# An antibody Fv against a YbaB/EbfC family protein

The surface covered by this antibody was a patch of β-strands, their adjoining loops and the beginning of a helix on a YbaB/EbfC family DNA-binding protein from Nonomuraea deserti. All structures and binding effects described here were computed, and none was measured.

Target: MAVSEPDAAIGRLESLTGTGESPGGRARAVVSAGGLVEEISLGPRAMRMTSQELTAEVLAAVEGARTDERRKAQQVMSEALGEAIAPDELDPDKVAARLARMLASVEALRPSGQV

Starting Fv: VH: QVQLQESGPGLVKPSETLSLTCTVSGGSISESLEEWGWIRQPPGKGLEWIGSIDNRGSTEYNPSLKSRVTISVDTSKNQFSLKMNSMTAADTAVYYCAREPEITIRLGLLTDGEPFDYWGQGTLVTVSS VL: QSALTQPPSVSGAPGQRVAISCTGSSANIGAGRGVHWYQQLPRTAPKLLIYGNSNRPSGVPDRFSGSQSGTSASLVITGLQPEDEADYFCQSWDSSLKALVFGTGTKVTVL

Co-folded model of the target and the binder:
Amino acid sequence: MAVSEPDAAIGRLESLTGTGESPGGRARAVVSAGGLVEEISLGPRAMRMTSQELTAEVLAAVEGARTDERRKAQQVMSEALGEAIAPDELDPDKVAARLARMLASVEALRPSGQV
Amino acid sequence: QVQLQESGPGLVKPSETLSLTCTVSGGSISESLEEWGWIRQPPGKGLEWIGSIDNRGSTEYNPSLKSRVTISVDTSKNQFSLKMNSMTAADTAVYYCAREPEITIRLGLLTDGEPFDYWGQGTLVTVSS
Amino acid sequence: QSALTQPPSVSGAPGQRVAISCTGSSANIGAGRGVHWYQQLPRTAPKLLIYGNSNRPSGVPDRFSGSQSGTSASLVITGLQPEDEADYFCQSWDSSLKALVFGTGTKVTVL
């Protein structure tokens, strides 16, 4: 038997990134699985903003990146499970718990008890 | 590897409009937070920023020139352009296009890559009757 | 009336040290806007030499260094070489003028 689809889906979800830009295009963010901010990029005008303005730009870019990551994760899960998954079901904690349950089910069937 | 090249007429009559184009190669205008600027230098004198544009068409202009300057971008041609109205002899200068870099901060690393500032070779524009 | 003022010229013999000042104000260098430096060899376009006060781009020799203090910045060239003969410009953002501003320029002559 080949590697199970749940193991492949976990690997794809763990390697996903989301990207987003602030509405004005002054900041871009990259987030990894679980919503961790990996990268912030700033354009030339961002370096001249007040701290309050820059914070708003960065937060908007991060939120966009998290939305993009959730959309990609939904697509991966839909492909792996053969069904549509709502974006709010892709909360990192919920996804981890769901994948852990899937992996535990597979593990119960394996002779070695390994994933 | 990014290269910029100015093109346009080298001679403009007083009161007429200067029109220059900068062609970007070895990189893409549409895929970055970088901005694209026009700077000029009168012969034997210093540098003056004219204005800059992002890939969405948002502009910033030197307020001393703003009333007669228009910068535009065409991402499908990987080009950006300068129009300057009401040219006078005082506008005789070498006109440069240049890139304003973005800065990237990565978690666990302070920077990933250095900012670049690539310039075109410049084009002399003479305003004369 | 330049927002950033530089000495018109400095000179030195090969191997010596020269320093170029860039004097600004609380609206530009003093606001922490970062100072960039450009080298312009005769009849060529400017080339980025130093960015963000003190950082060297790849390919710029370590004999070039930059610093900032208060409302002023400085470019130092050690081990001066004949090919360093050029014009040097500082650059920053001025929040009062709402413009990118260049310094008045300094001609470095190698004797």

Residues are numbered sequentially along each chain, without an antibody numbering scheme. In the starting model, VH CDR-H1 and CDR-H2 faced target R26, R28 and R45, while CDR-H3 ran along the target strand from E38 to L42. Each step modified the best design so far and was compared with it.

## VH D54E/S58R/P101R

VH D54E/S58R/P101R was predicted to destabilize the complex severely. VH D54 had formed a salt bridge with target R26, S58 had hydrogen-bonded to target R45, and P101 had grazed target P44. The variant could not be placed reliably. Adding arginines to this arginine-rich surface may have caused repulsion, but no single mutation could be blamed.

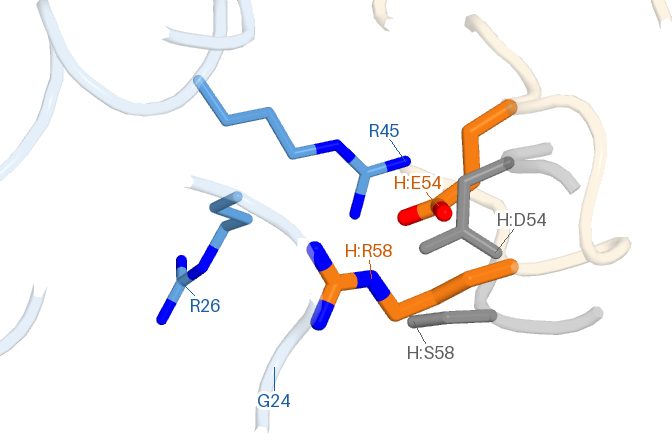
VH S58R and D54E near target R26 and R45, with old side chains gray, new ones orange and target residues blue. Dashes in these pictures mark polar contacts in a single prediction; the text counts only contacts that most of the models share.

## VH D54S/S58T/I103L

Predicted binding was weaker with VH D54S/S58T/I103L. Serine removed the charge that had paired with target R26, threonine added a branch beside target R45, and leucine reshaped the side chain resting on target M47. Losing the salt bridge was a plausible cause, although the binding mode was too uncertain to tell.

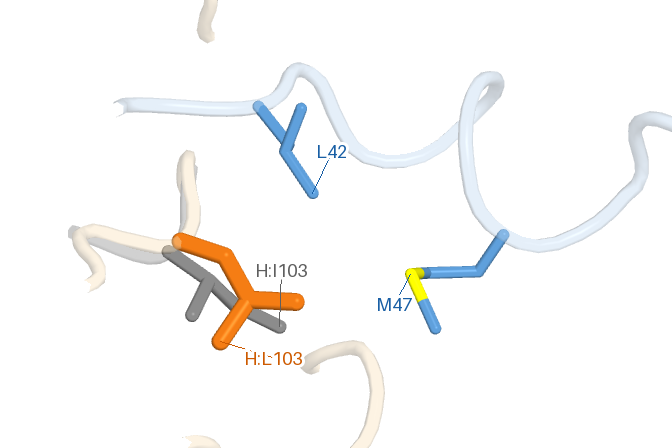
VH I103L beside target L42 and M47.

## VH L33F

VH L33F was expected to reduce affinity. The leucine had nestled against target A27, R28, S41, L42 and G43. No dependable arrangement emerged for phenylalanine, whose rigid ring may have been too bulky for that site.

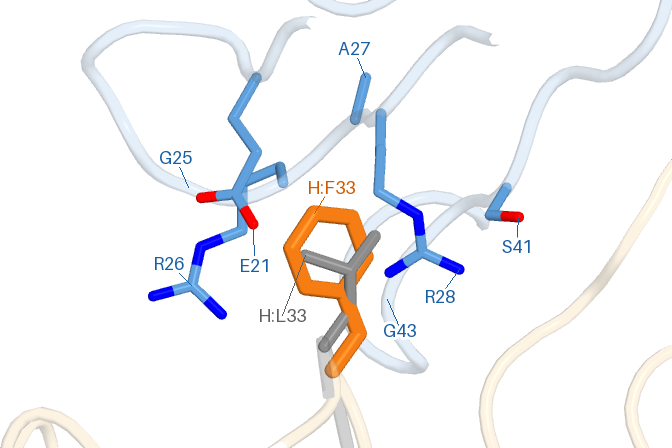
VH L33F among target A27, R28, S41 and G43.

## VH T59L/L107Y

VH T59L/L107Y was predicted to be neutral and was not kept. VH position 59 only brushed target R45, before and after. VH L107 had contacted target L36 and E38, with a backbone hydrogen bond to the latter. Tyrosine still packed against and hydrogen-bonded to E38 but lost L36, apparently an even exchange.

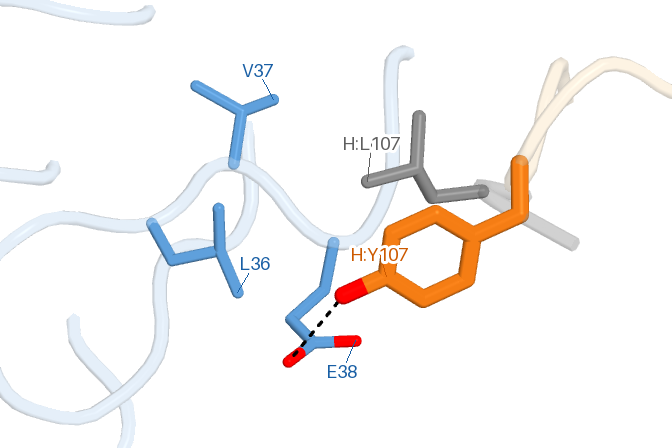
VH L107Y beside target L36, V37 and E38.

## VH E35Y/I103V

With VH E35Y/I103V, predicted binding fell sharply. VH E35 had formed salt bridges with target R26 and R45, which a bulky, uncharged tyrosine could not reproduce. Valine shortened the side chain facing target M47. The lost charge seemed the likelier cause, but the mutations came together and their contacts could not be modelled with confidence.

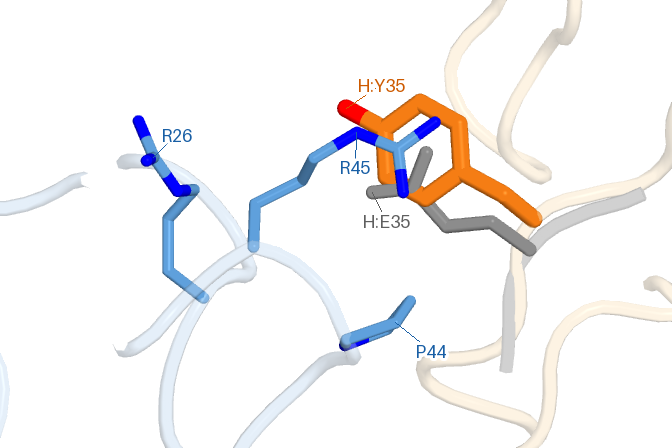
VH E35Y near target R26, P44 and R45.

## VH S58T/E100R/P101R

VH S58T/E100R/P101R was predicted to be strongly deleterious. VH S58 had bonded to target R45, E100 had rested against target P44, and P101 had lain at its edge. No trustworthy complex was obtained. As in the first step, the added positive charge may have opposed the target's arginines, or losing the proline may have distorted CDR-H3.

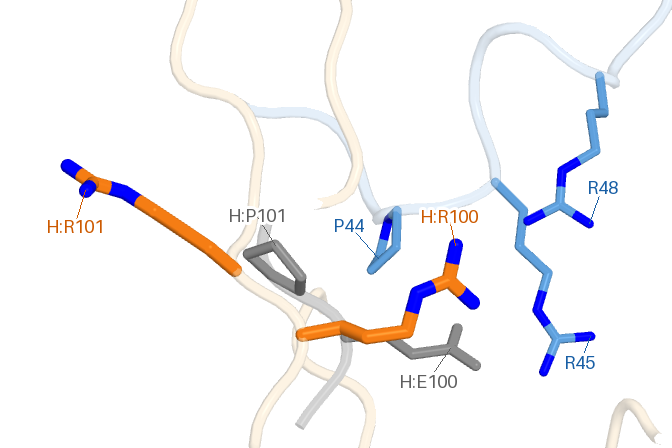
VH E100R and P101R near target P44, R45 and R48.

## VH E60W/E100L

Predicted binding was reduced by VH E60W/E100L. VH E60 had made salt bridges with target R45 and R48, and E100 had contacted target P44. The variant's position was uncertain, but hydrophobic side chains were probably poor substitutes for acids beside this basic helix.

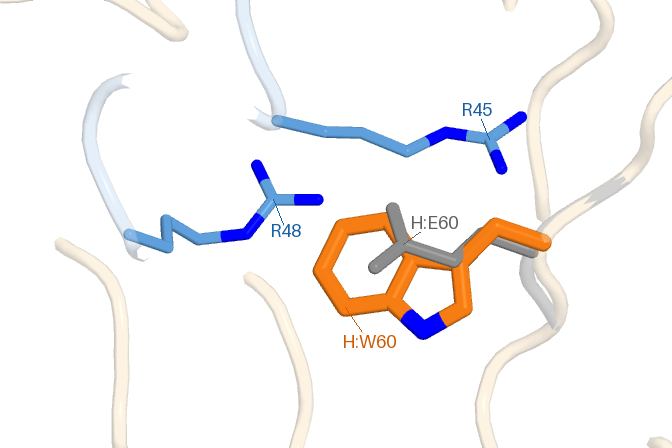
VH E60W near target R45 and R48, with the variant laid onto the earlier design's pose.

## VL R33W

VL R33W left predicted binding unchanged and was set aside. The arginine had only skimmed target M47, R48 and M49. Tryptophan packed against target R48, and VH I105 gained contact with target V106, but the extra packing brought no evident advantage.

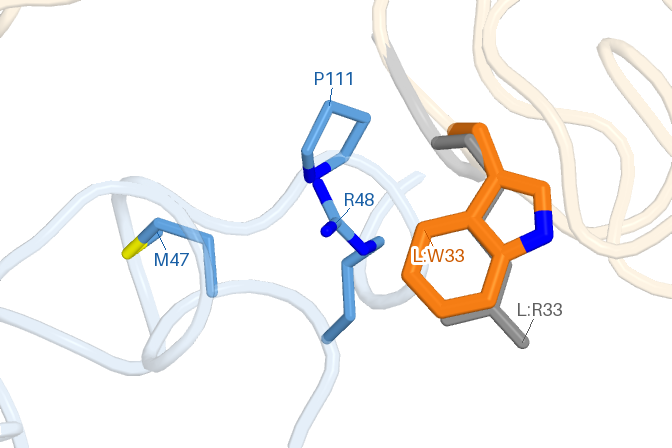
VL R33W near target M47, R48 and P111, with the old binder laid onto the new pose.

## VH R56K/S58M

VH R56K/S58M was predicted to destabilize the complex. VH R56 had paired with target E21 and hydrogen-bonded to the backbone of target P23. Lysine kept the charge but offered fewer hydrogen-bond donors, while methionine removed the serine hydroxyl beside target R45. Either could have mattered, and no reliable model distinguished them.

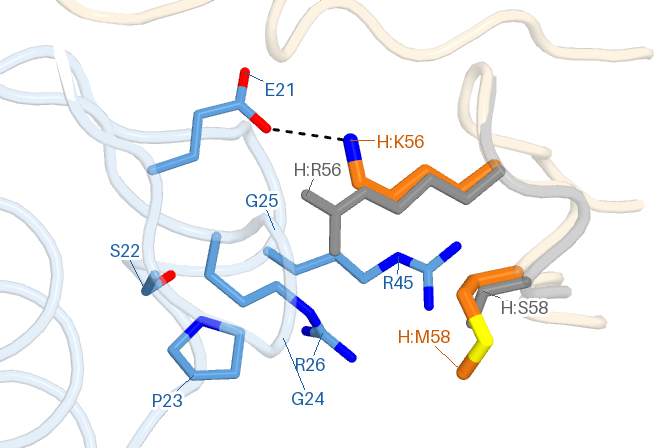
VH R56K and S58M near target E21, P23 and R45.

## VH L33F/S58Q

Predicted binding was again weaker with VH L33F/S58Q, and the binding mode was unresolved. Phenylalanine had already been unfavorable alone at the site beside target A27 and G43, so this step said little about the longer glutamine facing target R45.

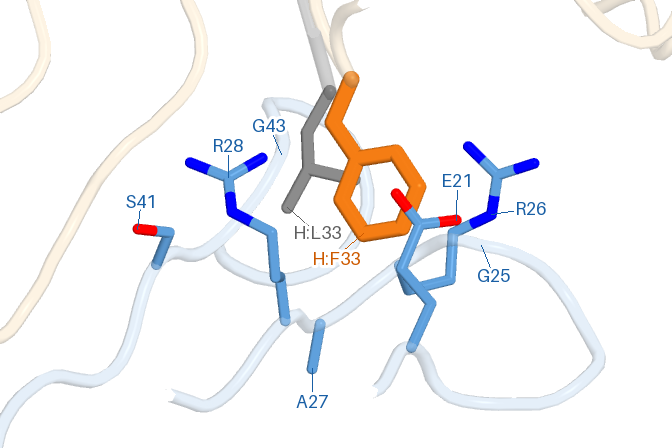
VH L33F near target A27, R28 and G43, with the variant laid onto the earlier design's pose.

## VH L33K

VH L33K was predicted to be neutral and was not adopted. Lysine retained most of the leucine's packing, presumably through its aliphatic stem, and added a salt bridge to target E21 and a hydrogen bond to the target G25 backbone. VH R56 also gained contacts with that loop. However, VH E102 lost its salt bridge to target R28 and approached the like-charged target E39, while VH T104 lost its hydrogen bond to target S41. Gains and losses seemed to cancel.

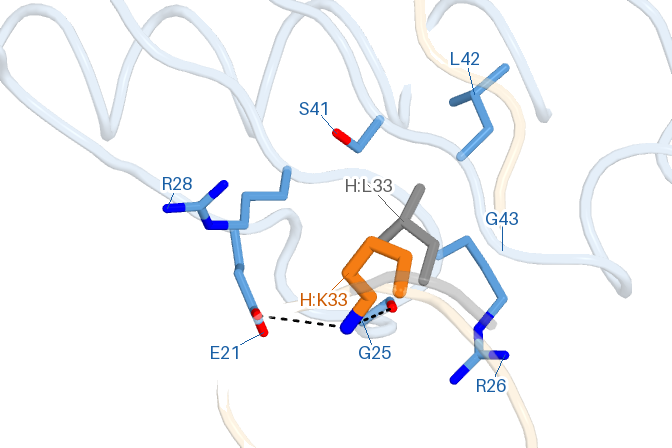
VH L33K among target E21, G25, R28 and S41, with the old binder laid onto the new pose.

## VH L33E

VH L33E was expected to reduce affinity greatly, and the Fv could not be positioned with any certainty. Glutamate put a negative charge where leucine had packed and lysine had reached target E21. Repulsion from E21 and the cost of burying a carboxylate were likely explanations.

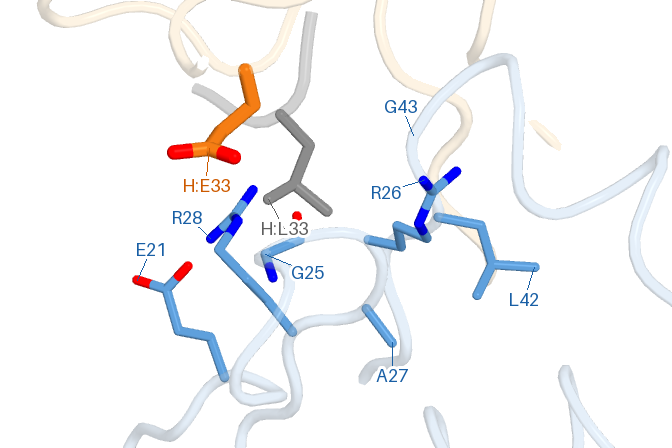
VH L33E near target E21, A27, R28 and L42.

## VH P115G

VH P115G was predicted to stabilize the complex and was carried forward. Neither residue made a lasting contact with the target. Elsewhere, VH R56 gained packing on target G25 and VH I105 on target V106, while VH R106 lost its packing on target E39. Glycine may have let CDR-H3 settle differently, but the contacts did not clearly explain the gain.

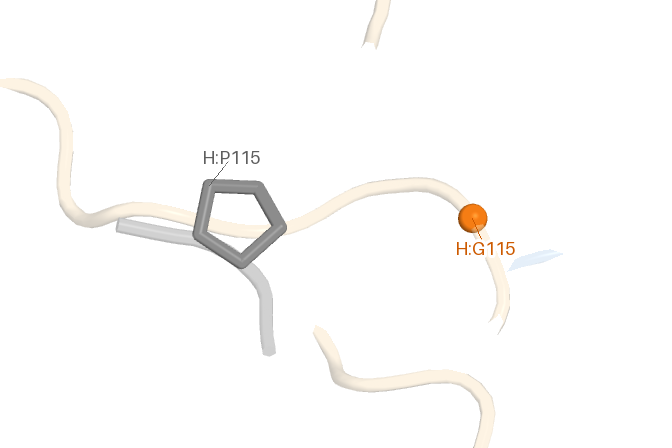
VH P115G, with the old binder laid onto the new pose and no target residue close enough to draw.

## VH N55Y and VL R33Y

Predicted binding was stronger with VH N55Y and VL R33Y, and both joined VH P115G in the best design so far. VH N55 had made no persistent contact, whereas tyrosine packed against and hydrogen-bonded to target E21. VL Y33 replaced the arginine's glancing contacts with packing on target R48. Tryptophan had packed there without predicted benefit, hinting that VH Y55 mattered more, but neither tyrosine was tested alone.

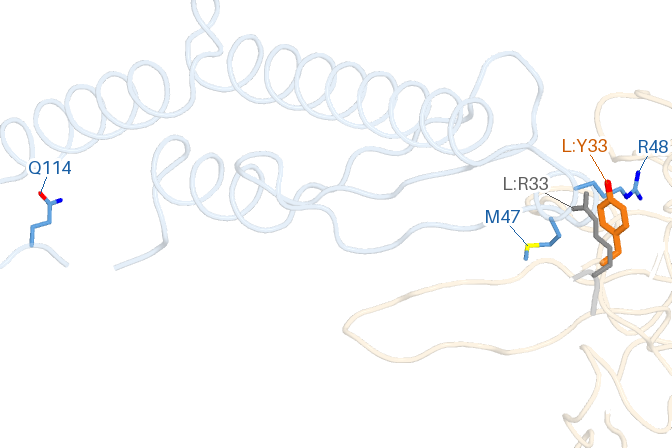
VL R33Y near target M47, R48 and Q114.

## VH E35D/I103V/T104I

VH E35D/I103V/T104I produced no real change in predicted binding and was dropped. The shorter VH D35 kept the salt bridge to target R45 but lost that to R26. VH V103 preserved backbone pairing with target L42 but no longer packed on M47. VH I104 still contacted target E39 but could not hydrogen-bond to S41, and VH Y55 lost its packing on target E21. The contacts did not show what offset these losses.

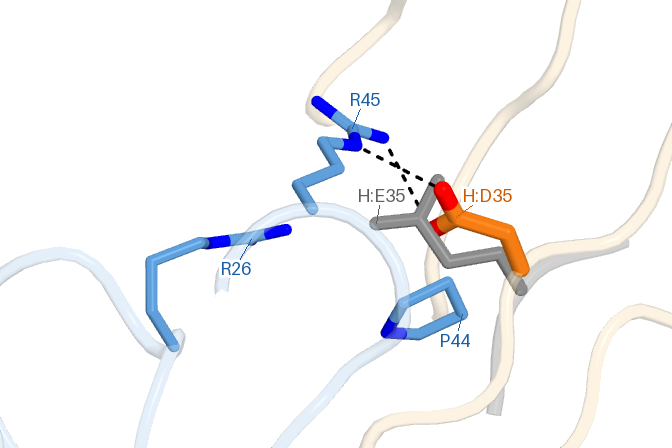
VH E35D near target R26, P44 and R45.

## VH E34D/I103V/T104I

VH E34D/I103V/T104I was expected to enhance affinity and was kept. VH position 34 had no stable target contact with either acid. VH V103 and I104 behaved as in the preceding step, and VH E102 lost its salt bridge to target R28, so contacts alone did not account for the improvement. The advantage over the preceding variant could have come from retaining VH E35, from an indirect effect of D34, or from both.

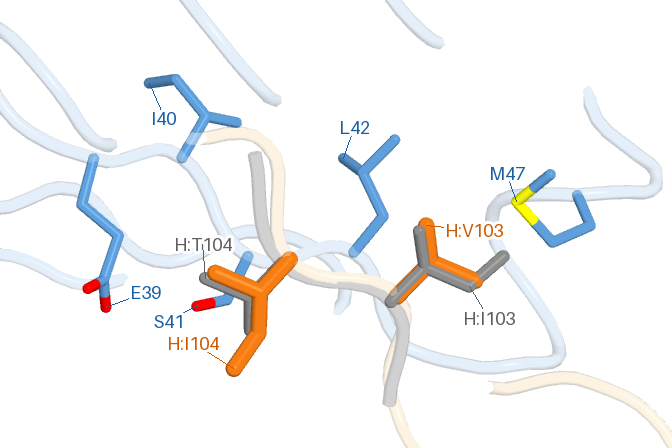
VH I103V and T104I beside target E39, S41, L42 and M47.

## The resulting design

The best design overall carried VH E34D/N55Y/I103V/T104I/P115G and VL R33Y. Its interface was modelled with confidence, and its predicted binding was much stronger than that of the starting Fv.

Final Fv: VH: QVQLQESGPGLVKPSETLSLTCTVSGGSISESLDEWGWIRQPPGKGLEWIGSIDYRGSTEYNPSLKSRVTISVDTSKNQFSLKMNSMTAADTAVYYCAREPEVIIRLGLLTDGEGFDYWGQGTLVTVSS VL: QSALTQPPSVSGAPGQRVAISCTGSSANIGAGYGVHWYQQLPRTAPKLLIYGNSNRPSGVPDRFSGSQSGTSASLVITGLQPEDEADYFCQSWDSSLKALVFGTGTKVTVL

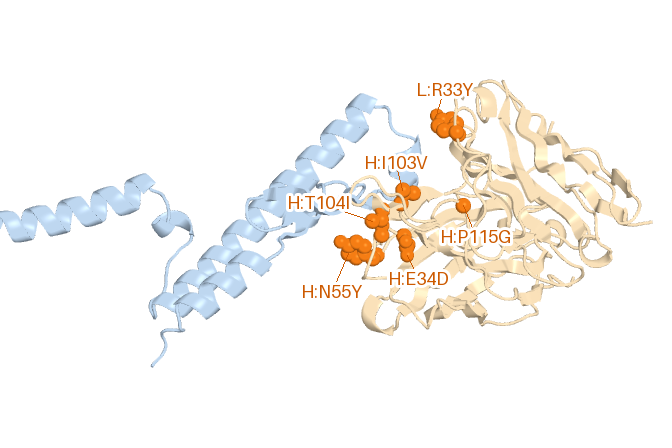
The whole final complex, with the target pale blue, the Fv pale orange and side chains that differ from the start as orange spheres.

## What this target wants from a binder

The predictions favored acids at VH 35, 54 and 60, facing target R26, R45 and R48, with glutamate at VH 35 long enough to reach both R26 and R45. A small serine at VH 58 bonded to R45. Target E21 was met by arginine at VH 56 and tyrosine at VH 55, while VL Y33 and W93 packed on target R48.

At VH 33, leucine or lysine fitted, but phenylalanine and especially glutamate were disfavored. CDR-H3 paired with the backbone of target L42 and I40 through VH 103 and 105, and accepted β-branched hydrophobic residues from VH 103 to 105. Glycine was favored over proline at VH 115, away from the contact surface.

Although the evidence came from combined mutations, the predictions argued against removing the acids that faced the target's arginines, enlarging VH S58, or introducing arginines at VH 58, 100 and 101.